The target was a DUF4304 domain-containing protein from Thermoactinomycetaceae, and the sequence used may represent one domain of it. Its binding site comprised a group of strands, bearing glycines and hydrophobic residues, bordered by loops and glutamate-rich helices.

Target sequence: MDRKIKSLLQEGINLEKENVIQHFRYLLQYPFHPDTTFILLEIRGDRGIFGATITPMNGFEEQLNIDANGEDPKVGSFGFYAYEKMEQVLPPEEFEKLEEDEELVEEMDSYVKDYFVPFFQECFNKAGGKNSKLPYYLGYTNGDVYDLISERWINSLI

Starting design, a 64-residue helical minibinder: SELIEEMYALKEEAAAIIKKYLRRGDFYDALVVLYTFRRTIRKMGASAELIEKIMNELKARVGM

Predicted starting complex, target first:
């Protein structure tokens, strides 16, 4: 895949960088239920549209639907349009050609999923997340989990 | 113009659908509607400035 395309995909994700940093700052001060053992950011998306849902967890089998005050957790979510910069800077017919190439779309979406690791890591670190008492995990639909505190994959989640 | 009026009519339709998904907890589906709407108005000829304005209004309307 072309270096220009990789750069434009990163730029598209980075449009949300300040919003993500500020939202991590909010989460780091949030009154999660005391049974919470980690925060799960579950990443999904394709064709340039990606999101991360945020779920306080008590082990991988229990989602916590209340916070420390007995209320629904006000955790929000993250949304991204990874193709935004490509749409802005490429000629429309060139962008349409990229979108018609199913192999390239799969390659671009795979690249974006991989890029979320260093992207969320940078945002988390800038928000002060490395001082958190709760682990924050990136979860992918294939079952891969990445720990933003230890900066390691947890490949044997069972 | 008529085209801009059509874009705003589509925004209202998108807002209703997005709110419905958000009430159900279907966040990813809400994102798909949001960014499909963005793509639609760009294909209708909206400038980058108009897209930014309309998208900011829509996100604020639905709480995204």
């Amino acid at each position: 895949m072309d270096r220009k395309i990789k750069s434009l995909l990163q730029e598209g994700i980075n449009l949300e960088k300040e919003n993500v940093i500020q939202h991590f700052r909010y989460l780091l001060q949030y009154p999660f239920h005391p049974d919470t053992t980690f925060i799960l950011l579950e990443i999904r998306g394709d064709r340039g549209i990606f999101g991360a849902t945020i779920t306080p967890m008590n082990g991988f089998e229990e989602q916590l639907n209340i916070d420390a005050n007995g209320e629904d957790p006000k955790v929000g979510s993250f949304g991204f349009y990874a193709y935004e910069k490509m749409e802005q800077v490429l000629p429309p017919e060139e962008f349409e050609k990229l979108e018609e190439d199913e192999e390239l779309v799969e390659e671009m979406d795979s690249y974006v999923k991989d890029y979320f690791v260093p992207f969320f890591q940078e945002c988390f670190n800038k928000a002060g997340g490395k001082n958190s008492k709760l682990p924050y995990y990136l979860g992918y639909t294939n079952g891969d989990v990445y720990d933003l505190i230890s900066e390691r994959w947890i490949n044997s989640l069972i | 113009s008529e085209l801009i009026e059509e874009m705003y009519a589509l925004k209202e339709e998108a807002a209703a659908i997005i709110k419905k998904y958000l009430r159900r907890g279907d966040f990813y589906d809400a994102l798909v509607v949001l960014y499909t709407f963005r793509r639609t108005i760009r294909k209708m000829g909206a400038s980058a400035e108009l897209i930014e304005k309309i998208m900011n209004e829509l996100k604020a309307r639905v709480g995204m």

All structures and changes in binding were predicted computationally, not measured in the laboratory.

The starting binder engaged the target through helix 2. Its Phe27 lay against target Ser77 and Phe78, its Tyr28 against Arg44, Gly45 and Ile49, its Leu31 against Gly79, and its Tyr35 against Ile49 and Tyr81. Further along, binder Arg38, Arg39 and Arg42 paired with target glutamates. Each step mutated the current lead, meaning the best design up to that point.

## Step 1: positions 28 and 42

The binder bearing tyrosine 28 to glutamine and arginine 42 to aspartate was predicted to bind far worse than the starting design, which remained the lead. Tyr28 had supplied ring packing and hydrogen bonds to target Asp46 and the Ile49 backbone, while Arg42 had formed a salt bridge with target Glu87. The variant could not be placed reliably. Losing the ring and bringing an acid near Glu87 may both have contributed.

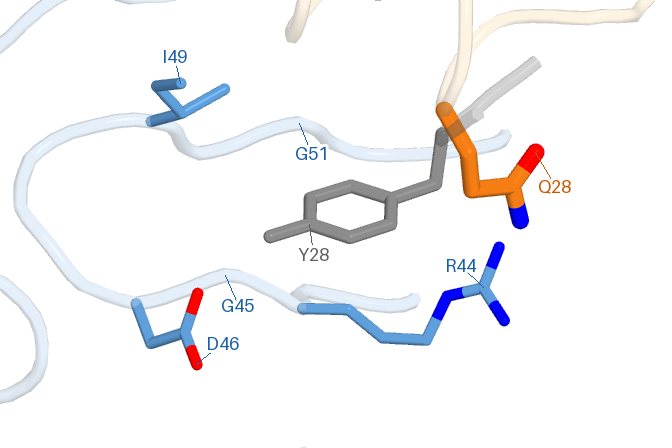
Tyrosine 28 to glutamine, overlaid on the earlier pose, with the old side chain gray, the new one orange and target residues, including Arg44, Asp46 and Ile49, blue. Throughout, dashed lines are the polar contacts of just the one model drawn; only those that persist from model to model count as bonds in the text.

## Step 2: positions 31 and 39

For leucine 31 to tyrosine with arginine 39 to leucine, the model indicated impaired binding, and neither was kept. Leu31 had rested on target Gly79, and Arg39 had paired with target Glu99. No dependable pose emerged. Tyrosine may be too bulky to lie so close to the strand, and leucine cannot form a salt bridge, but these effects were not separated.

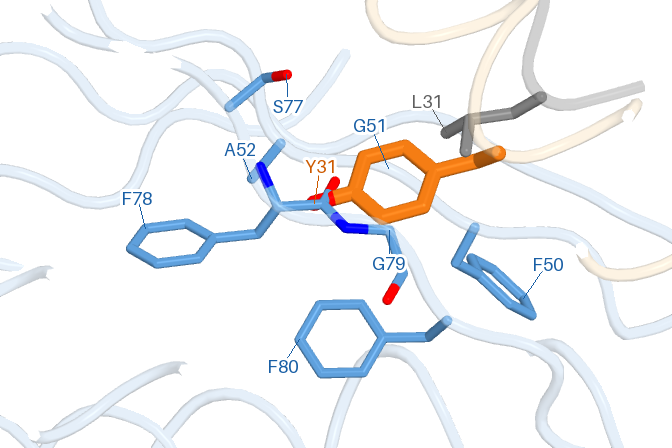
Leucine 31 to tyrosine, overlaid on the earlier pose near target Gly51, Gly79 and Phe80.

## Step 3: positions 38 and 39

With arginine 38 to leucine and arginine 39 to glycine, predicted binding strength was lower than for the current lead, which was retained. The mutations removed the charges that had paired with target Glu84, Glu87 and Glu99, and the binding mode became uncertain. Poorer charge complementarity was a plausible cause, although glycine may also have destabilized helix 2.

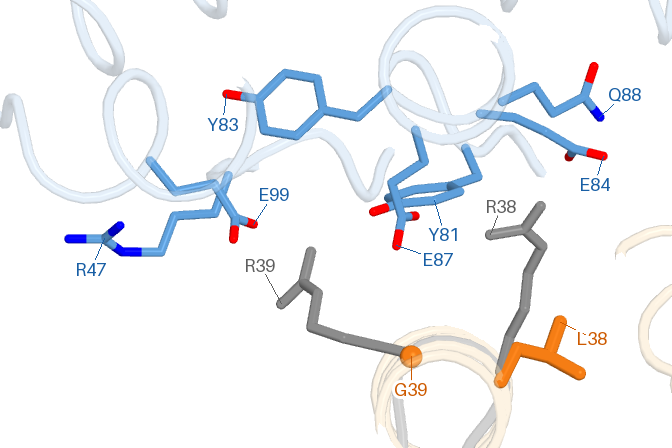
Arginine 38 to leucine and arginine 39 to glycine, overlaid on the earlier pose near target Tyr81, Glu84, Glu87 and Glu99.

## Step 4: position 28

In the tyrosine 28 to arginine variant, modelled recognition of the target was far poorer than in the current lead, and the mutation was dropped. No reliable complex was obtained, so replacing Tyr28 alone sufficed to disrupt the prediction. Arginine probably could not reproduce the ring's packing, and its charge may have been unfavorable beside target Arg44.

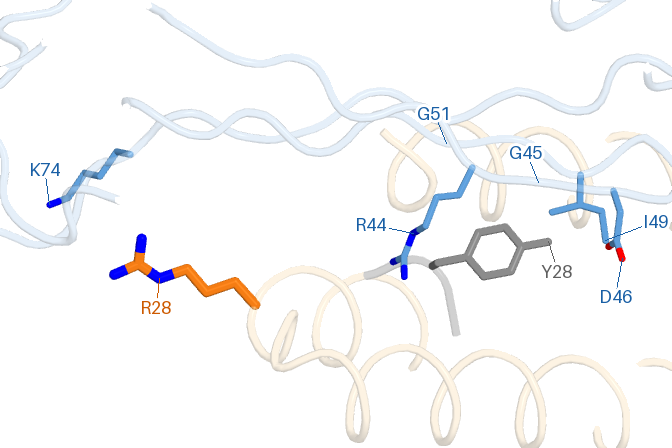
Tyrosine 28 to arginine, overlaid on the earlier pose near target Arg44, Asp46 and Ile49.

## Step 5: position 52

The glutamate 52 to lysine variant was predicted to bind better and became the current lead. Neither residue at this helix 3 position made a persistent target contact, but the binder shifted. The backbones of its Gly25 and Phe27 gained hydrogen bonds to target Ser77, while Phe27 stopped packing against Ser77 and Phe78. Binder Tyr28 reached target Phe50 and lost its bond to the Asp46 backbone. The charge reversal may have suited the acidic target at long range, though no direct contact of Lys52 explained the gain.

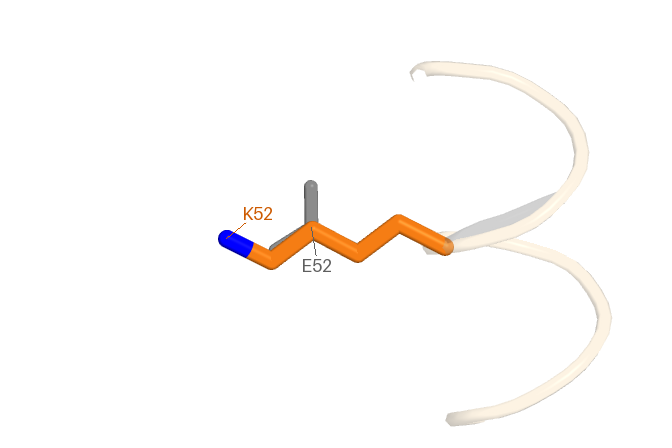
Glutamate 52 to lysine, with the old binder overlaid on the new pose and no target residue close enough to draw.

## Step 6: position 25

The glycine 25 to leucine variant behaved in the model as a compromised binder and was set aside. Gly25, in the loop before helix 2, had shared a backbone hydrogen bond with target Ser77. Leucine made no lasting contact, and in a shifted pose binder Phe27 and Tyr28 also lost their backbone bonds to Ser77. Phe27 instead lay against target Gly51, Thr53 and Ser77. Glycine's conformational freedom may be what lets this loop approach the target.

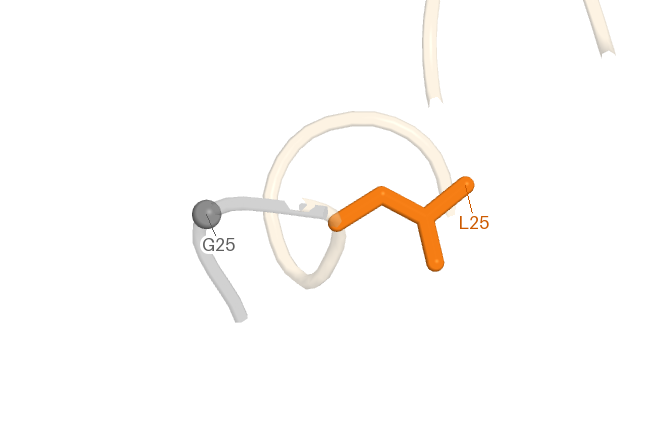
Glycine 25 to leucine, with the old binder overlaid on the new pose and no target residue near enough to show.

## Step 7: positions 38 and 41

The binder bearing arginine 38 to lysine and isoleucine 41 to leucine was expected to bind about as well as the current lead and did not replace it. Lys38 kept the salt bridge with target Glu87 but not the hydrogen bond to Tyr81, and binder Arg42 gained a salt bridge with target Glu99. Position 41 had no stable contact in either form. Preserving the charge appeared sufficient here.

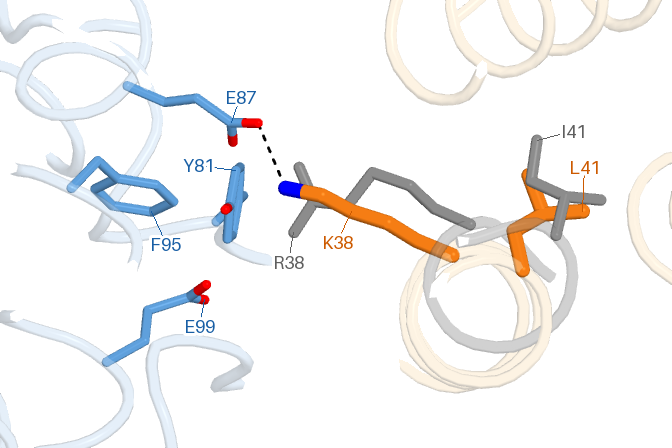
Arginine 38 to lysine and isoleucine 41 to leucine, with target Tyr81, Glu87, Phe95 and Glu99.

## Step 8: position 32

For valine 32 to phenylalanine, the model indicated impaired binding, and valine was retained. Both side chains only grazed target Ile49 from helix 2, so the contacts did not explain the loss. The larger ring added no evident packing.

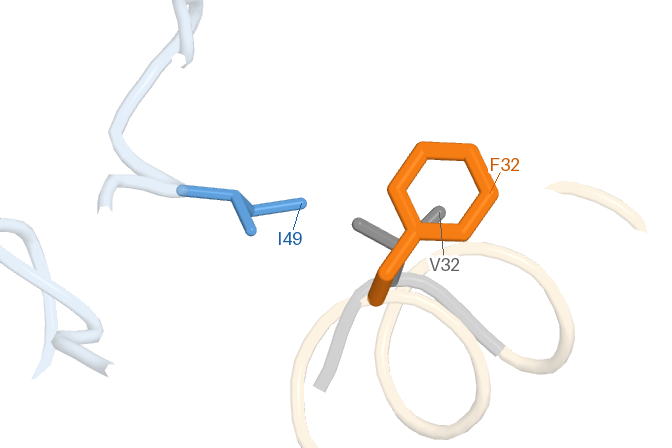
Valine 32 to phenylalanine, with target Ile49.

## Step 9: positions 25 and 28

With glycine 25 to lysine and tyrosine 28 to isoleucine, computed binding strength was far lower than for the current lead, and both were discarded. Lys25 lost the backbone bond to target Ser77 and merely brushed Asp72. Ile28 still met target Arg44 and Gly51, but no longer Ile49 or Phe50. The pose shifted, drawing binder Leu31 off target Phe80, and a salt bridge gained between binder Arg39 and target Glu99 did not compensate. The altered loop and the shorter, branched residue at 28 probably both mattered.

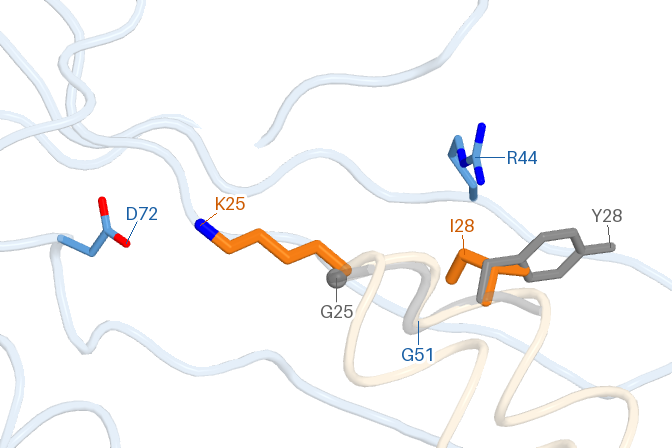
Tyrosine 28 to isoleucine and glycine 25 to lysine, with the old binder overlaid on the new pose near target Arg44, Gly51 and Asp72.

## Step 10: position 28

In the tyrosine 28 to serine variant, predicted recognition was far poorer than in the current lead, which stood. Tyr28 had covered target Arg44, Ile49, Phe50 and Gly51, whereas the variant had no well-defined position on the target. Serine has a hydroxyl but little bulk, suggesting that the ring's broad surface was the important feature.

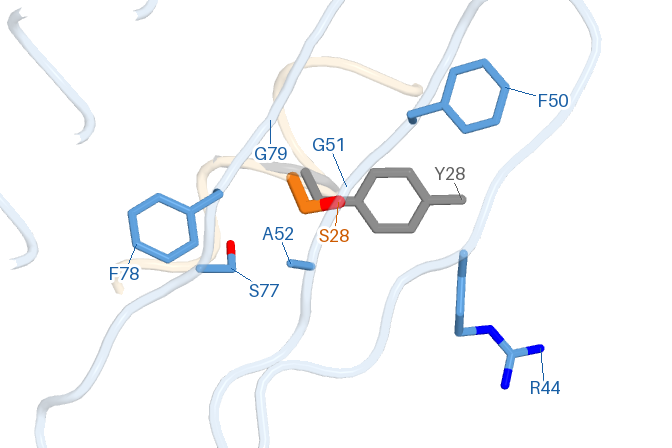
Tyrosine 28 to serine, with target Arg44, Phe50, Gly51 and Ser77.

## Step 11: positions 27 and 28

The variant combining phenylalanine 27 to tyrosine and tyrosine 28 to valine was predicted to bind far worse and was not kept. In the lead, Phe27 had lain on target Gly79, and both binder residues had bonded to Ser77 through their backbones. The new pose was too uncertain to interpret. The loss was consistent with removal of the ring at 28, although an effect of Tyr27 could not be excluded.

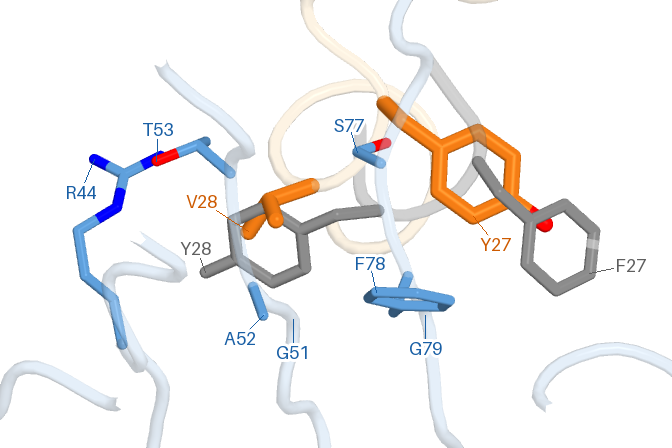
Tyrosine 28 to valine and phenylalanine 27 to tyrosine, with target Arg44, Gly51, Ser77 and Gly79.

## Step 12: positions 28 and 61

With tyrosine 28 to phenylalanine and arginine 61 to glutamine, the modelled binder was roughly equivalent to the current lead, which was retained. Phe28 reproduced the packing against target Arg44, Ile49, Phe50 and Gly51 and the backbone bond to Ser77. Position 61, in helix 3, had no consistent partner before or after. The hydroxyl thus seemed dispensable, and a flat ring probably suited the surface left open by the absence of a side chain at Gly51.

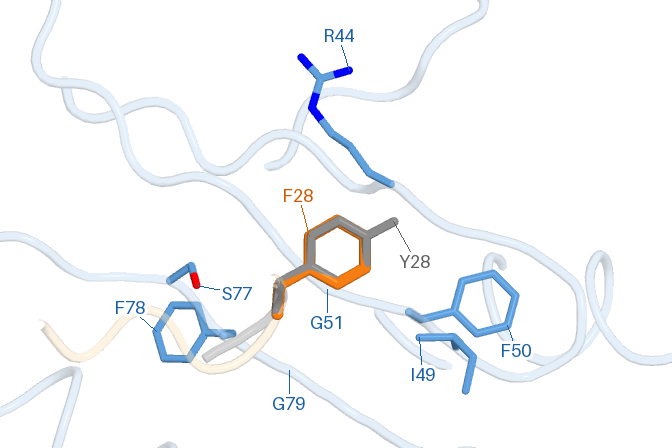
Tyrosine 28 to phenylalanine, with target Arg44, Ile49, Phe50, Gly51 and Ser77.

## Step 13: positions 27 and 35

The binder bearing phenylalanine 27 to threonine and tyrosine 35 to aspartate was predicted to hold the target about as well as the current lead and was not adopted. Thr27 preserved the contacts with target Ser77 and Gly79. Asp35 still touched target Ile49 but lost Tyr81 and Glu84. Binder Arg38 also lost its bonds to Tyr81 and Glu87, and binder Arg39 approached the like-charged target Arg47. This tolerance suggested that neither the ring at 27 nor the lost contacts were essential.

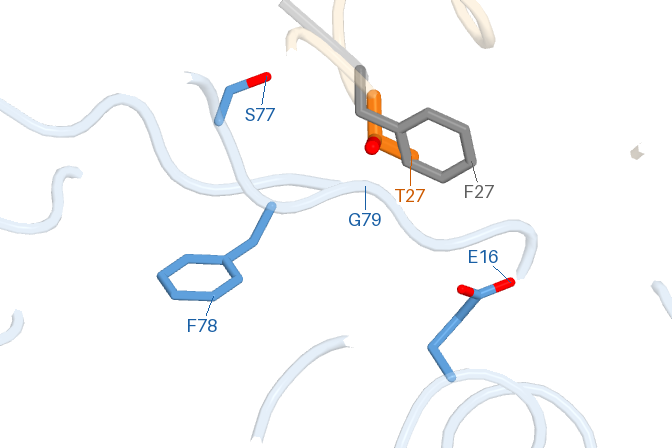
Phenylalanine 27 to threonine, with target Glu16, Ser77, Phe78 and Gly79.

## Step 14: positions 27 and 29

For phenylalanine 27 to histidine with aspartate 29 to serine, the model indicated improved binding, and both were carried forward. His27 kept the backbone bond to target Ser77 but no longer rested on Gly79. Ser29 lightly touched Ser77, where aspartate had made no regular contact, and binder Asp26 gained a hydrogen bond to the same residue. That bond or the reduced negative charge may have helped, but neither mutation was tested alone.

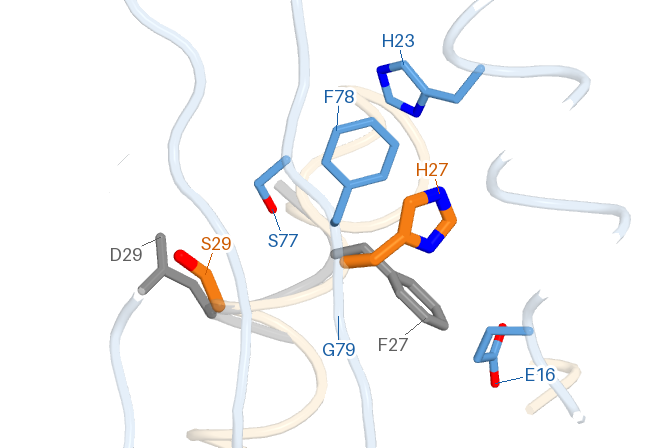
Phenylalanine 27 to histidine and aspartate 29 to serine, with target Glu16, His23, Ser77 and Gly79.

## Step 15: positions 27 and 32

With histidine 27 to arginine and valine 32 to isoleucine, predicted binding strength was higher, and the variant became the current lead. Arg27 retained the backbone bond to target Ser77, packed against Glu16 and Gly79, and formed a salt bridge with Glu16. Ile32, like valine, only skimmed target Ile49, while binder Tyr35 regained its hydrogen bond to target Glu84. Arginine's reach and charge offered a plausible explanation, although its contribution was not isolated.

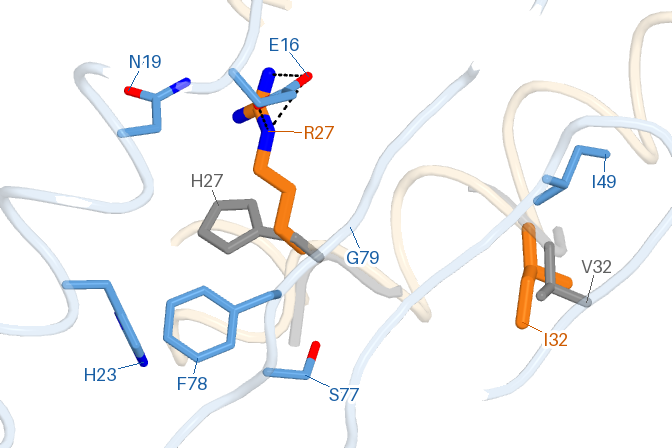
Histidine 27 to arginine and valine 32 to isoleucine, with target Glu16, Ile49, Ser77 and Gly79.

## Step 16: position 17

In the isoleucine 17 to glutamate variant, computed recognition was about equal to that of the current lead, so isoleucine stayed. This helix 1 position made no sustained target contact with either side chain, which probably explained why an added charge had little effect.

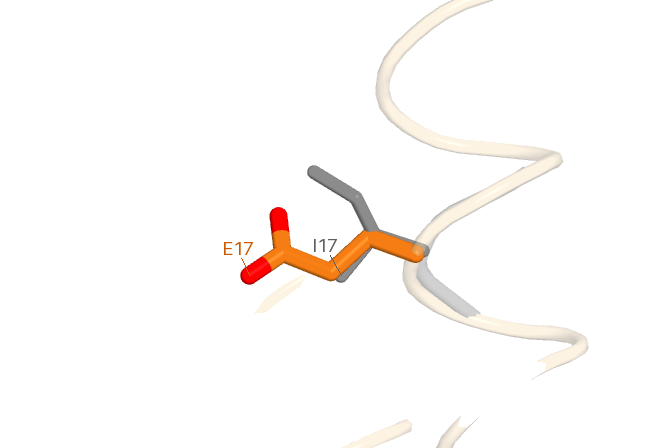
Isoleucine 17 to glutamate, with no target residue close enough to draw.

## Step 17: positions 27 and 38

The variant combining arginine 27 to phenylalanine and arginine 38 to methionine was predicted to bind worse and was rejected. It adopted a different pose, with Phe27 against target Gly51, Thr53 and Ser77, and Met38 against Tyr81. The arginines' salt bridges with target Glu16 and Glu87 disappeared, as did their hydrogen bonds to Ser77 and Tyr81. Nonpolar packing apparently did not make up for the combined loss.

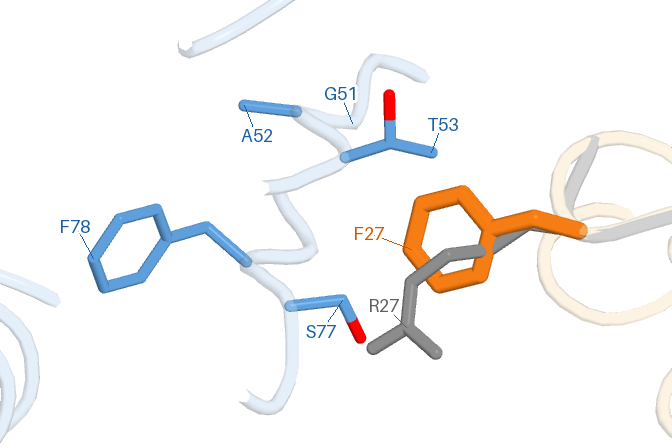
Arginine 27 to phenylalanine, with the old binder overlaid on the new pose near target Gly51, Thr53 and Ser77.

## Step 18: position 38

The arginine 38 to lysine variant behaved in the model much like the current lead, which was kept. As in step 7, lysine maintained the salt bridge with target Glu87 and lost the hydrogen bond to Tyr81, implying that the latter contributed little.

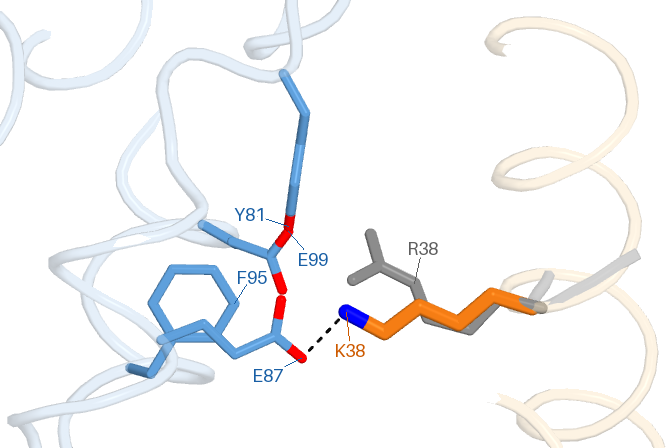
Arginine 38 to lysine, with target Tyr81, Glu87, Phe95 and Glu99.

## Best design and target preferences

The best design arose in step 15 and was predicted to bind far better than the start, with a confidently modelled interface. Its net mutations were phenylalanine 27 to arginine, aspartate 29 to serine, valine 32 to isoleucine and glutamate 52 to lysine.

Final sequence: SELIEEMYALKEEAAAIIKKYLRRGDRYSALIVLYTFRRTIRKMGASAELIKKIMNELKARVGM

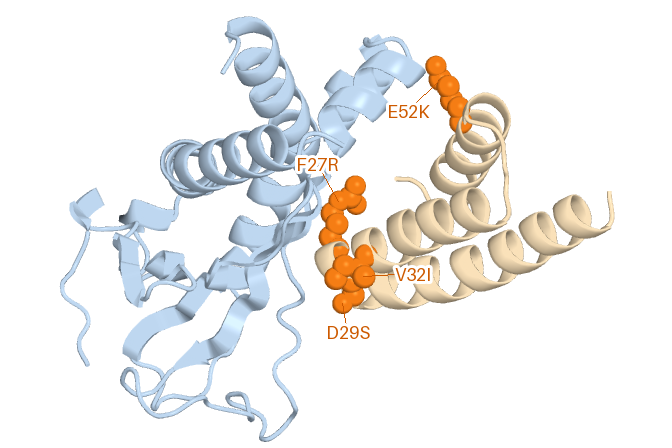
The final complex, with the target pale blue, the binder pale orange and the side chains that differ from the start as orange spheres.

The predictions favored an interface carried by binder helix 2 and the preceding loop. The clearest preference was for tyrosine or phenylalanine at position 28, covering target Arg44 and Ile49 to Gly51. Glycine was favored at 25, where it joined binder residues 26 to 28 in hydrogen bonding to target Ser77. Leucine at 31 fitted over target Gly79 and Phe80, although its only replacement was tested in a pair. Position 27 accepted varied side chains, with arginine reaching target Glu16 in the best design, alongside serine at 29 and isoleucine at 32.

Around this core, the predictions generally favored positive charge: arginine or lysine at 38 facing target Glu87, and lysine at 52 despite its lack of a steady contact. Binder Lys59, never varied, paired with target Glu84. Positions 17, 35, 41 and 61 tolerated the substitutions tried. The changes to avoid, according to the predictions, were a nonaromatic residue at 28, replacement of Gly25, a bulky ring at 32 and possibly 31, and paired substitutions that strip the binder of arginines facing the target's glutamates.